The target was a YlbF family regulator from Candidatus Glassbacteria.

Target sequence: MDVDSSARELGRLIAQTPEYKYYSQCAKDVDQDEETSRLLQNLKACEQEVMEAQKQGRDISEEMKAAYTRQLQEVQGKSMIKALIASQENYLKLMDKVNQRISEGIRDGAQSRIITNF

Starting minibinder sequence: SSFAFKILKQRIAIPAPPGSMSIEELKKEIKELKEILRILESFDKPDYEKIIKQGKAFIRQLENELKAKEENQ

Backbone model:
Amino acid sequence: MDVDSSARELGRLIAQTPEYKYYSQCAKDVDQDEETSRLLQNLKACEQEVMEAQKQGRDISEEMKAAYTRQLQEVQGKSMIKALIASQENYLKLMDKVNQRISEGIRDGAQSRIITNF
Amino acid sequence: SSFAFKILKQRIAIPAPPGSMSIEELKKEIKELKEILRILESFDKPDYEKIIKQGKAFIRQLENELKAKEENQ
């Protein structure tokens, strides 16, 4: 199995982990919840307003900053958003382990090549 | 501190899982993230270097997902 095939198979295995599945389910739950989705849309609208002002070289008003902060706090207070963030943290811990194993494999391969060439 | 910094940090903190976005969602997200990053880079502040690096890495991940989806289209 070459590097491309091995990497694709690793991706398939990651997608079958409880961490990825729960993270994906949390994201789906947020998308399907009308109230939470509306709050995220409102937050995105505030973001777009801020980005438009920056694009035009205008200062971001204190009113605009306060509106964004209020919308963000409301979103972050939702239990579904908290679950999504926690599930992401667990998924990222899994990916840290995966990256560590890849690094160990590269080191093992490099050490084996050095020994062989000696 | 820059409000663009706050927005980028939150976009990274509340992302969609890898592989869950459509081609159109990926294109839109990449475009928006690139604009935020360009604004952050224009401030030329050392305190932003870490988040800019993280943002660039995140954009590369999304671009790879987009390329993979377009190849299967």
């Amino acid at each position: 199995m070459d590097v491309d095939s091995s990497a694709r198979e690793l991706g398939r295995l990651i997608a079958q982990t409880p961490e990825y599945k729960y993270y994906s389910q949390c994201a789906k739950d947020v998308d399907q919840d009308e109230e939470t989705s509306r709050l995220l849309q409102n937050l995105k609208a505030c973001e777009q307003e801020v980005m438009e002002a920056q694009k035009q070289g205008r200062d971001i008003s204190e009113e605009m900053k306060a509106a964004y902060t209020r919308q963000l706090q409301e979103v972050q207070g939702k239990s579904m958003i908290k679950a999504l963030i926690a599930s992401q943290e667990n998924y990222l811990k899994l990916m840290d382990k995966v990256n560590q194993r890849i690094s160990e494999g590269i080191r093992d391969g490099a050490q084996s090549r050095i020994i062989t060439n000696f | 501190s820059s409000f663009a910094f706050k927005i980028l940090k939150q976009r990274i903190a509340i992302p969609a899982p890898p592989g869950s976005m459509s081609i159109e969602e990926l294109k839109k997200e990449i475009k928006e993230l690139k604009e935020i990053l360009r604004i952050l880079e224009s401030f030329d502040k050392p305190d932003y270097e870490k988040i800019i690096k993280q943002g660039k890495a995140f954009i590369r991940q999304l671009e790879n997902e987009l390329k993979a989806k377009e190849e299967n289209q």

All structures and outcomes here were computed, and none was measured in an experiment.

The outcome of the first trial, K6Q+P15M, was a large predicted stabilization of the complex. In the loop after the binder's first helix, P15 had rested against target Q88. M15 kept that contact and added a backbone hydrogen bond to target Y23, perhaps because losing the proline ring freed the main chain. In helix 1, binder K6 had only grazed target Y68, and Q6 grazed both Y68 and L72. Neither change was tested alone, and both were carried into the parent sequence, the best design so far.

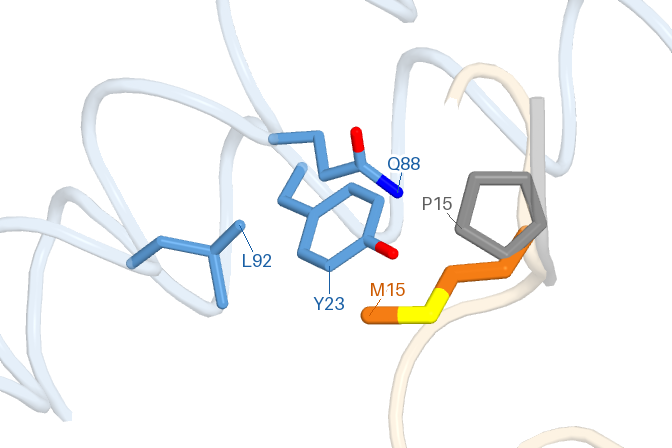
P15M beside target Y23, Q88 and L92, with the old side chain gray, the new one orange and target residues blue. In every panel, a dashed line is a polar contact in that particular model; the text follows the consensus of the predictions, so the two can differ.

The call for I7V+R11Q was that predicted binding fell sharply. In binder helix 1, I7 had lain against target E47, V50, M51 and Y68, and the shorter valine no longer reached M51. Binder R11 had formed a salt bridge with target E47, which glutamine replaced with a hydrogen bond and packing. Hydrogen bonds to target Q76 and Q88 also disappeared. These losses probably outweighed any relief from removing a positive charge near target K44, and the pair was dropped.

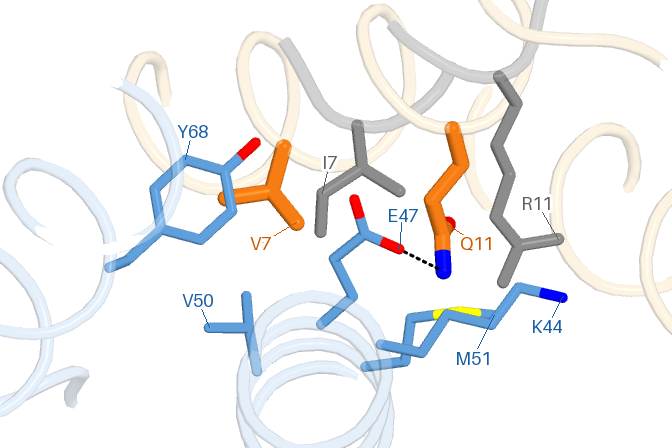
I7V+R11Q among target K44, E47, V50, M51 and Y68.

Once the binder acquired I12V+P17N, the complex was predicted to be far less stable. In the parent sequence, the backbone of I12 in helix 1 hydrogen-bonded to target Q88, while P17 in the loop lay across target Y20, Y23, S24 and A27. The variant could not be placed reliably on the target, leaving no new contacts to compare. Trading a rigid, nonpolar ring for a polar amide may have unsettled the loop, although valine could also have weakened the helix. Neither change was kept.

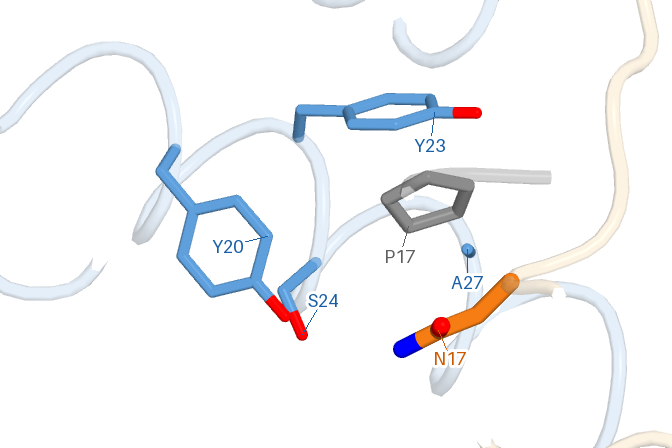
P17N with target Y20, Y23, S24 and A27.

The F3L variant was predicted to associate with the target more readily than the parent sequence. Near the start of binder helix 1, phenylalanine and leucine both nestled against target V50, K65 and Y68, so the contacts alone did not explain the gain. The smaller, nonaromatic side chain may simply have fitted this patch better. F3L joined the parent sequence.

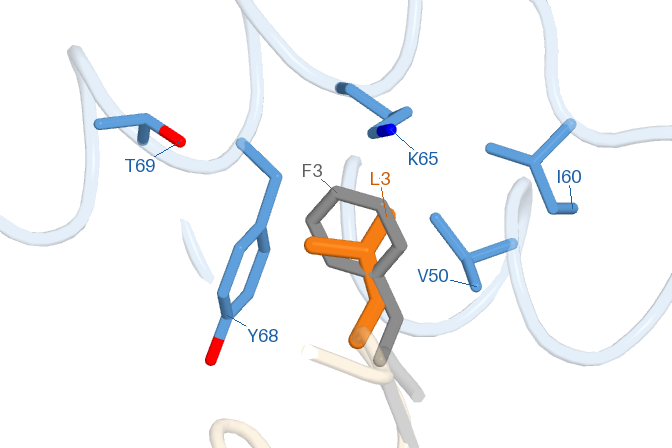
F3L among target V50, I60, K65 and Y68.

The modelled grip of the E71K variant neither tightened nor loosened appreciably. Position 71 lay in binder helix 3, and neither glutamate nor lysine made a lasting contact with the target, which probably explained why reversing the charge mattered so little. The change was not retained.

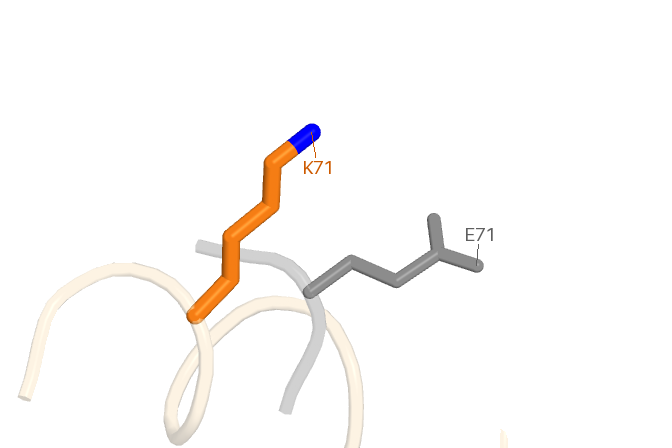
E71K, with no target residue close enough to be drawn.

Q10T+S20N+F43Q was flagged as probably tighter than the parent sequence in the prediction. In the binder's loop, S20 had lacked a steady partner, whereas N20 sat against target S24 and hydrogen-bonded to its backbone and side chain, a role suited to an amide that can both donate and accept. In helix 1, T10 stayed against target L72 but gave up the hydrogen bond from Q10 to target Q76, and binder Q6 settled onto target Y68 and L72. Position 43 in helix 2 only brushed target Q54 before and after. Binder P17 lost target A27, and binder P18 lost target Y20 and Y91. The new bonds to S24 were a plausible source of the gain, though no variant isolated them, and all three changes were carried forward.

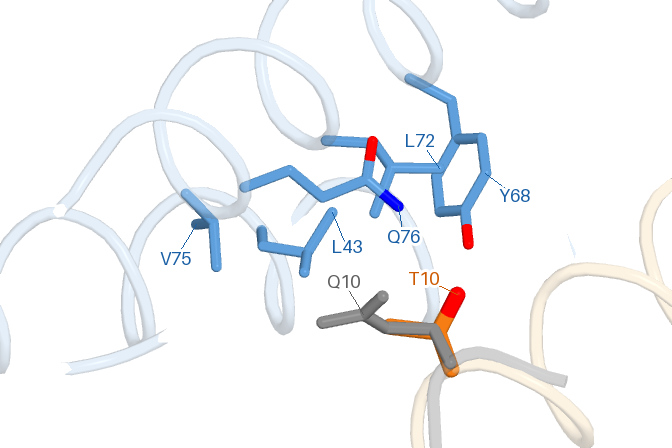
Q10T near target L43, Y68, L72 and Q76.

A16P left the predicted stability of the complex essentially unchanged. Alanine and proline at this binder loop position both skimmed target Y23 and A27, and neighbouring M15 gained a backbone hydrogen bond to target Q88. The loop apparently tolerated the stiffer residue without profiting from it, and A16 stayed.

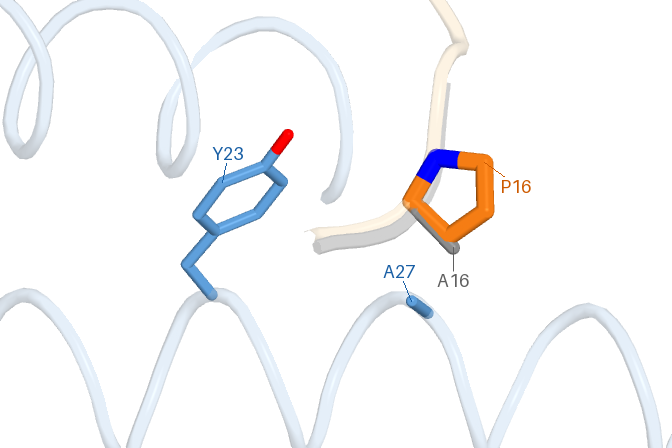
A16P beside target Y23 and A27.

For I39V, the call was that predicted binding stayed flat. In binder helix 2, valine leaned on target M51 and Q54 just as isoleucine had, suggesting that the extra methyl group was dispensable here. The parent sequence kept I39.

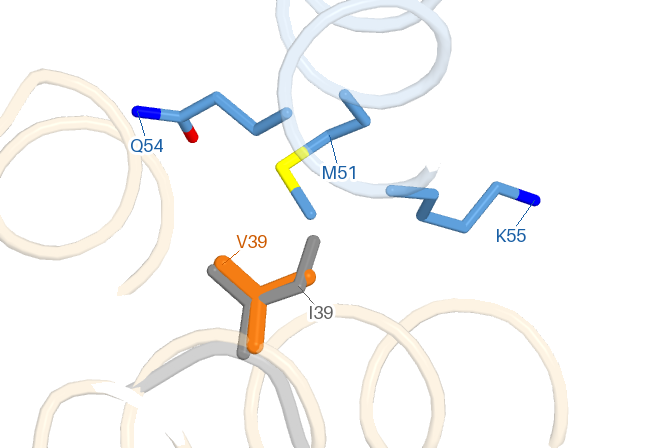
I39V next to target M51, Q54 and K55.

With E35Q in the binder, the complex was expected to be about as stable as before. This helix 2 position made only glancing contact with target M51 and K55, charged or not, so any attraction to the lysine was probably minor. A new hydrogen bond between binder E32 and target Q48 brought no evident benefit, and the change was set aside.

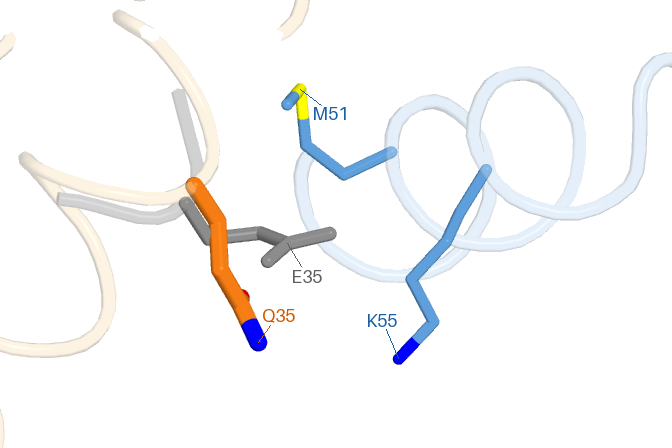
E35Q near target M51 and K55.

The E32M+I39V variant was computed to associate about as readily as the parent sequence. In binder helix 2, E32 had formed a salt bridge with target K44, whereas M32 stretched along target E47, Q48 and M51. Binder V39 again preserved the contacts with target M51 and Q54. The added packing may have roughly repaid the lost charge pair. Neither change was adopted.

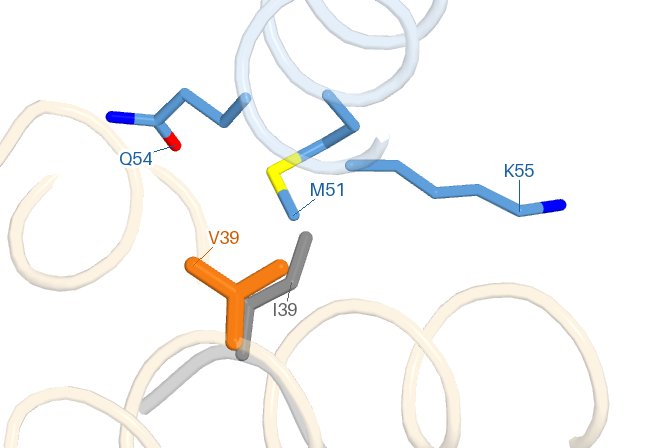
The I39V change of this pair, with target M51, Q54 and K55.

The predicted grip of the P17M variant loosened greatly. Methionine touched target Y20, Y23 and S24, as proline had, and even reached A27. However, binder M15 lost its backbone hydrogen bond to target Y23, and binder N20 lost its bond to the backbone of target S24. New contacts elsewhere, including a salt bridge from binder E29 to target K44, did not compensate. Proline probably held the loop in a shape that let its neighbours bond, a reading consistent with the earlier variant containing P17N. P17 was retained.

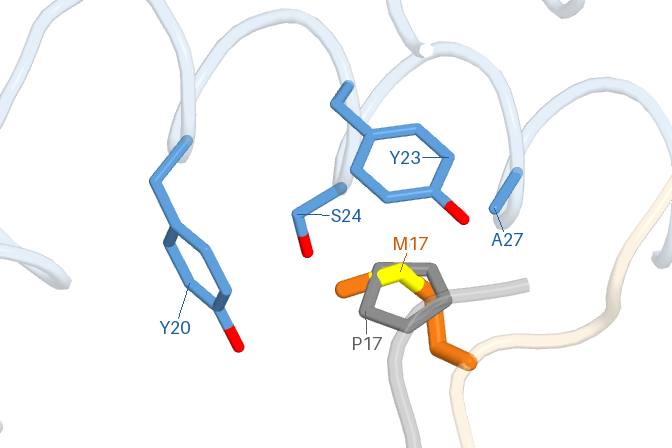
P17M alongside target Y20, Y23, S24 and A27.

The prediction flagged L3I+T10Q+N20K as probably looser than the parent sequence. In binder helix 1, I3 kept the contacts with target V50, K65 and Y68, while Q10 touched target L43 and L72 and regained its hydrogen bond to Q76. In the loop, K20 lay against target Y20 and made none of asparagine's bonds to target S24. Binder Q6 also slipped away from target Y68 and L72. Losing the S24 bonds was a likely cost, but the three changes could not be separated, and all were discarded.

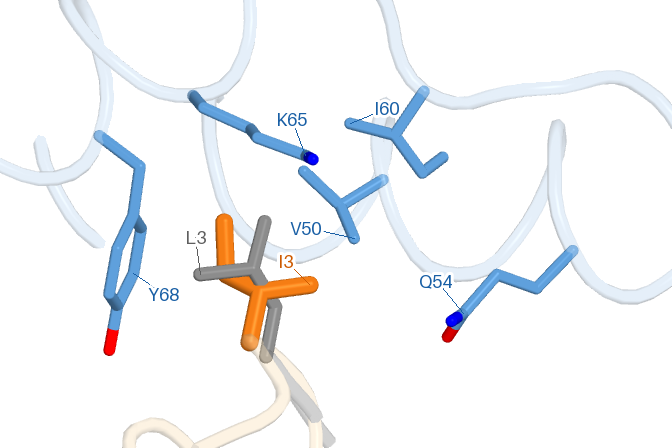
L3I among target V50, Q54, I60, K65 and Y68.

The outcome of A4P+E32M was a predicted destabilization of the complex. Binder A4 had scarcely reached target Q54, and P4 pressed against it. Binder M32 again exchanged the salt bridge to target K44 for packing, here on Q48 and M51. Further away, binder R11 lost its packing on target E47, and N20 its bond to the backbone of target S24. Since E32M had been tolerated alongside I39V, suspicion fell on the proline, which may have distorted the start of helix 1. The parent sequence stood.

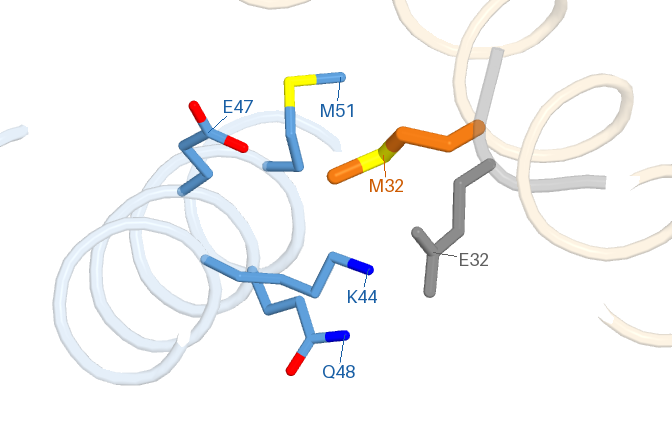
E32M near target K44, E47, Q48 and M51.

The call for A16P+E41K was no real movement in predicted binding. Proline in the binder's loop again only skimmed target Y23 and A27, and position 41 in helix 2 had no steady target partner with either charge. Both positions seemed peripheral, and neither change was kept.

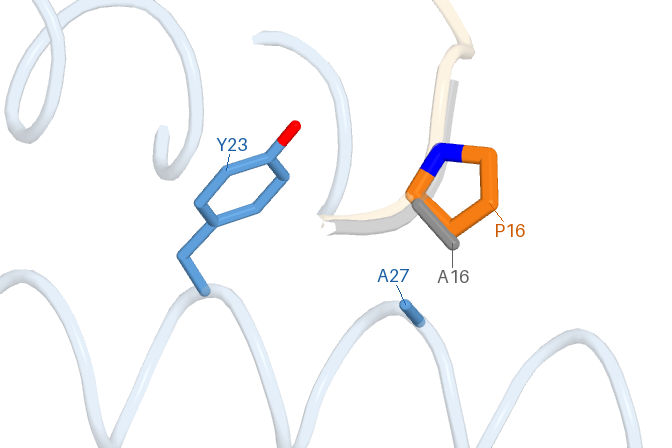
The A16P change of this pair, with target Y23 and A27.

When the binder acquired K28E, the modelled complex was about as stable as before. Binder K28, in helix 2, had sat near the like charge of target K44. Glutamate removed that repulsion but made only slight contact with K44 and formed no salt bridge. Flexible lysines can move apart, so the repulsion may have cost little to begin with. The change was not carried forward.

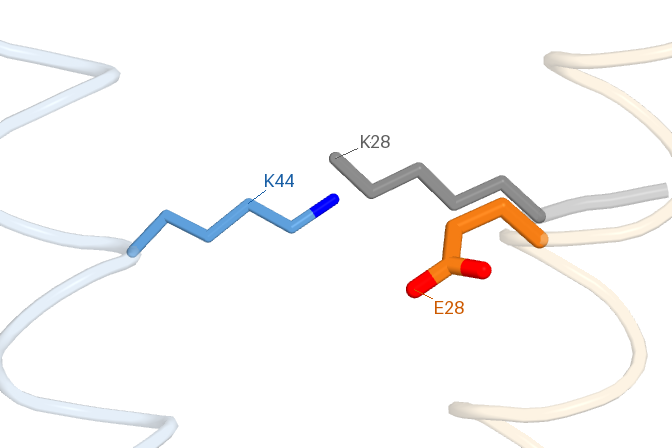
Binder K28E beside target K44.

The I14R variant was predicted to associate far less readily than the parent sequence. At the end of binder helix 1, I14 had made a hydrophobic contact with target I85, which arginine abandoned for a salt bridge with target E47. Binder R11 lost its packing on that same glutamate, and N20 lost its bond to the backbone of target S24. A long, charged side chain probably suited this nonpolar spot poorly and may have competed with R11. I14 stayed.

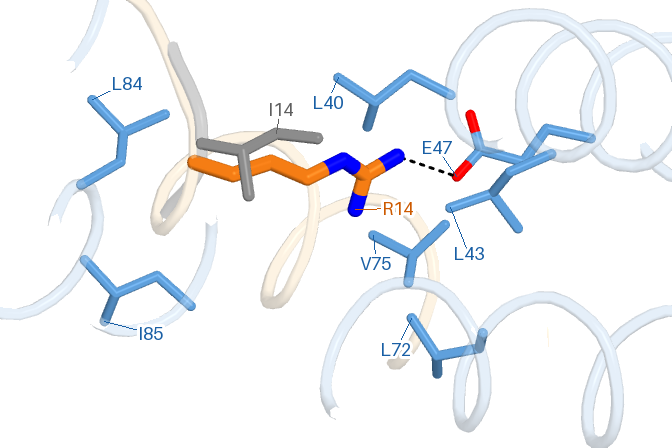
I14R among target L40, L43, E47, L84 and I85.

The computed grip of the A68I variant was neither clearly tighter nor looser. Neither residue at this position in binder helix 3 engaged the target steadily, so the added hydrophobic bulk presumably had nothing there to bury against. The change was left out.

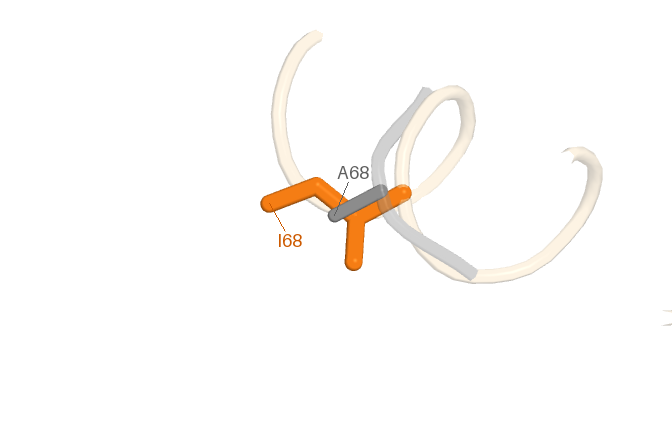
A68I, with no target residue near enough to be drawn.

The best design overall came from the sixth trial. It carried F3L+K6Q+Q10T+P15M+S20N+F43Q and was predicted to bind far better than the starting sequence, with a confidently modelled interface.

Final sequence: SSLAFQILKTRIAIMAPPGNMSIEELKKEIKELKEILRILESQDKPDYEKIIKQGKAFIRQLENELKAKEENQ

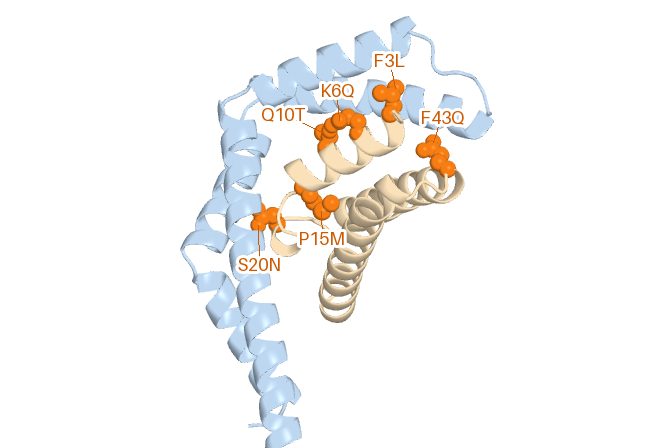
The whole final complex, with the target pale blue, the binder pale orange and side chains that differ from the start as orange spheres.

The predictions favored a binder that gripped this target through helix 1 and the following loop, supported by helix 2. In helix 1, they favored aliphatic side chains: L3 against target V50 and Y68, I7 reaching target M51, and I14 on target I85. Around these, binder Q6 and T10 covered target L72, R11 paired with target E47, and the I12 backbone bonded to target Q88. The favored loop had M15 bonding through its backbone to target Y23, a rigid P17 against target Y20, Y23 and S24, and the amide of N20 bonding to target S24. In helix 2, I36 and I39 covered target M51, with valine tolerated at 39.

The predictions disfavored arginine at binder position 14 and replacement of P17, even where new contacts appeared. On the less certain evidence of combined changes, they also argued against shortening I7, neutralizing R11, putting proline at 4 or placing lysine at 20. Changes in helix 3 and charge changes at binder positions 28, 35 and 41 offered no clear predicted gain.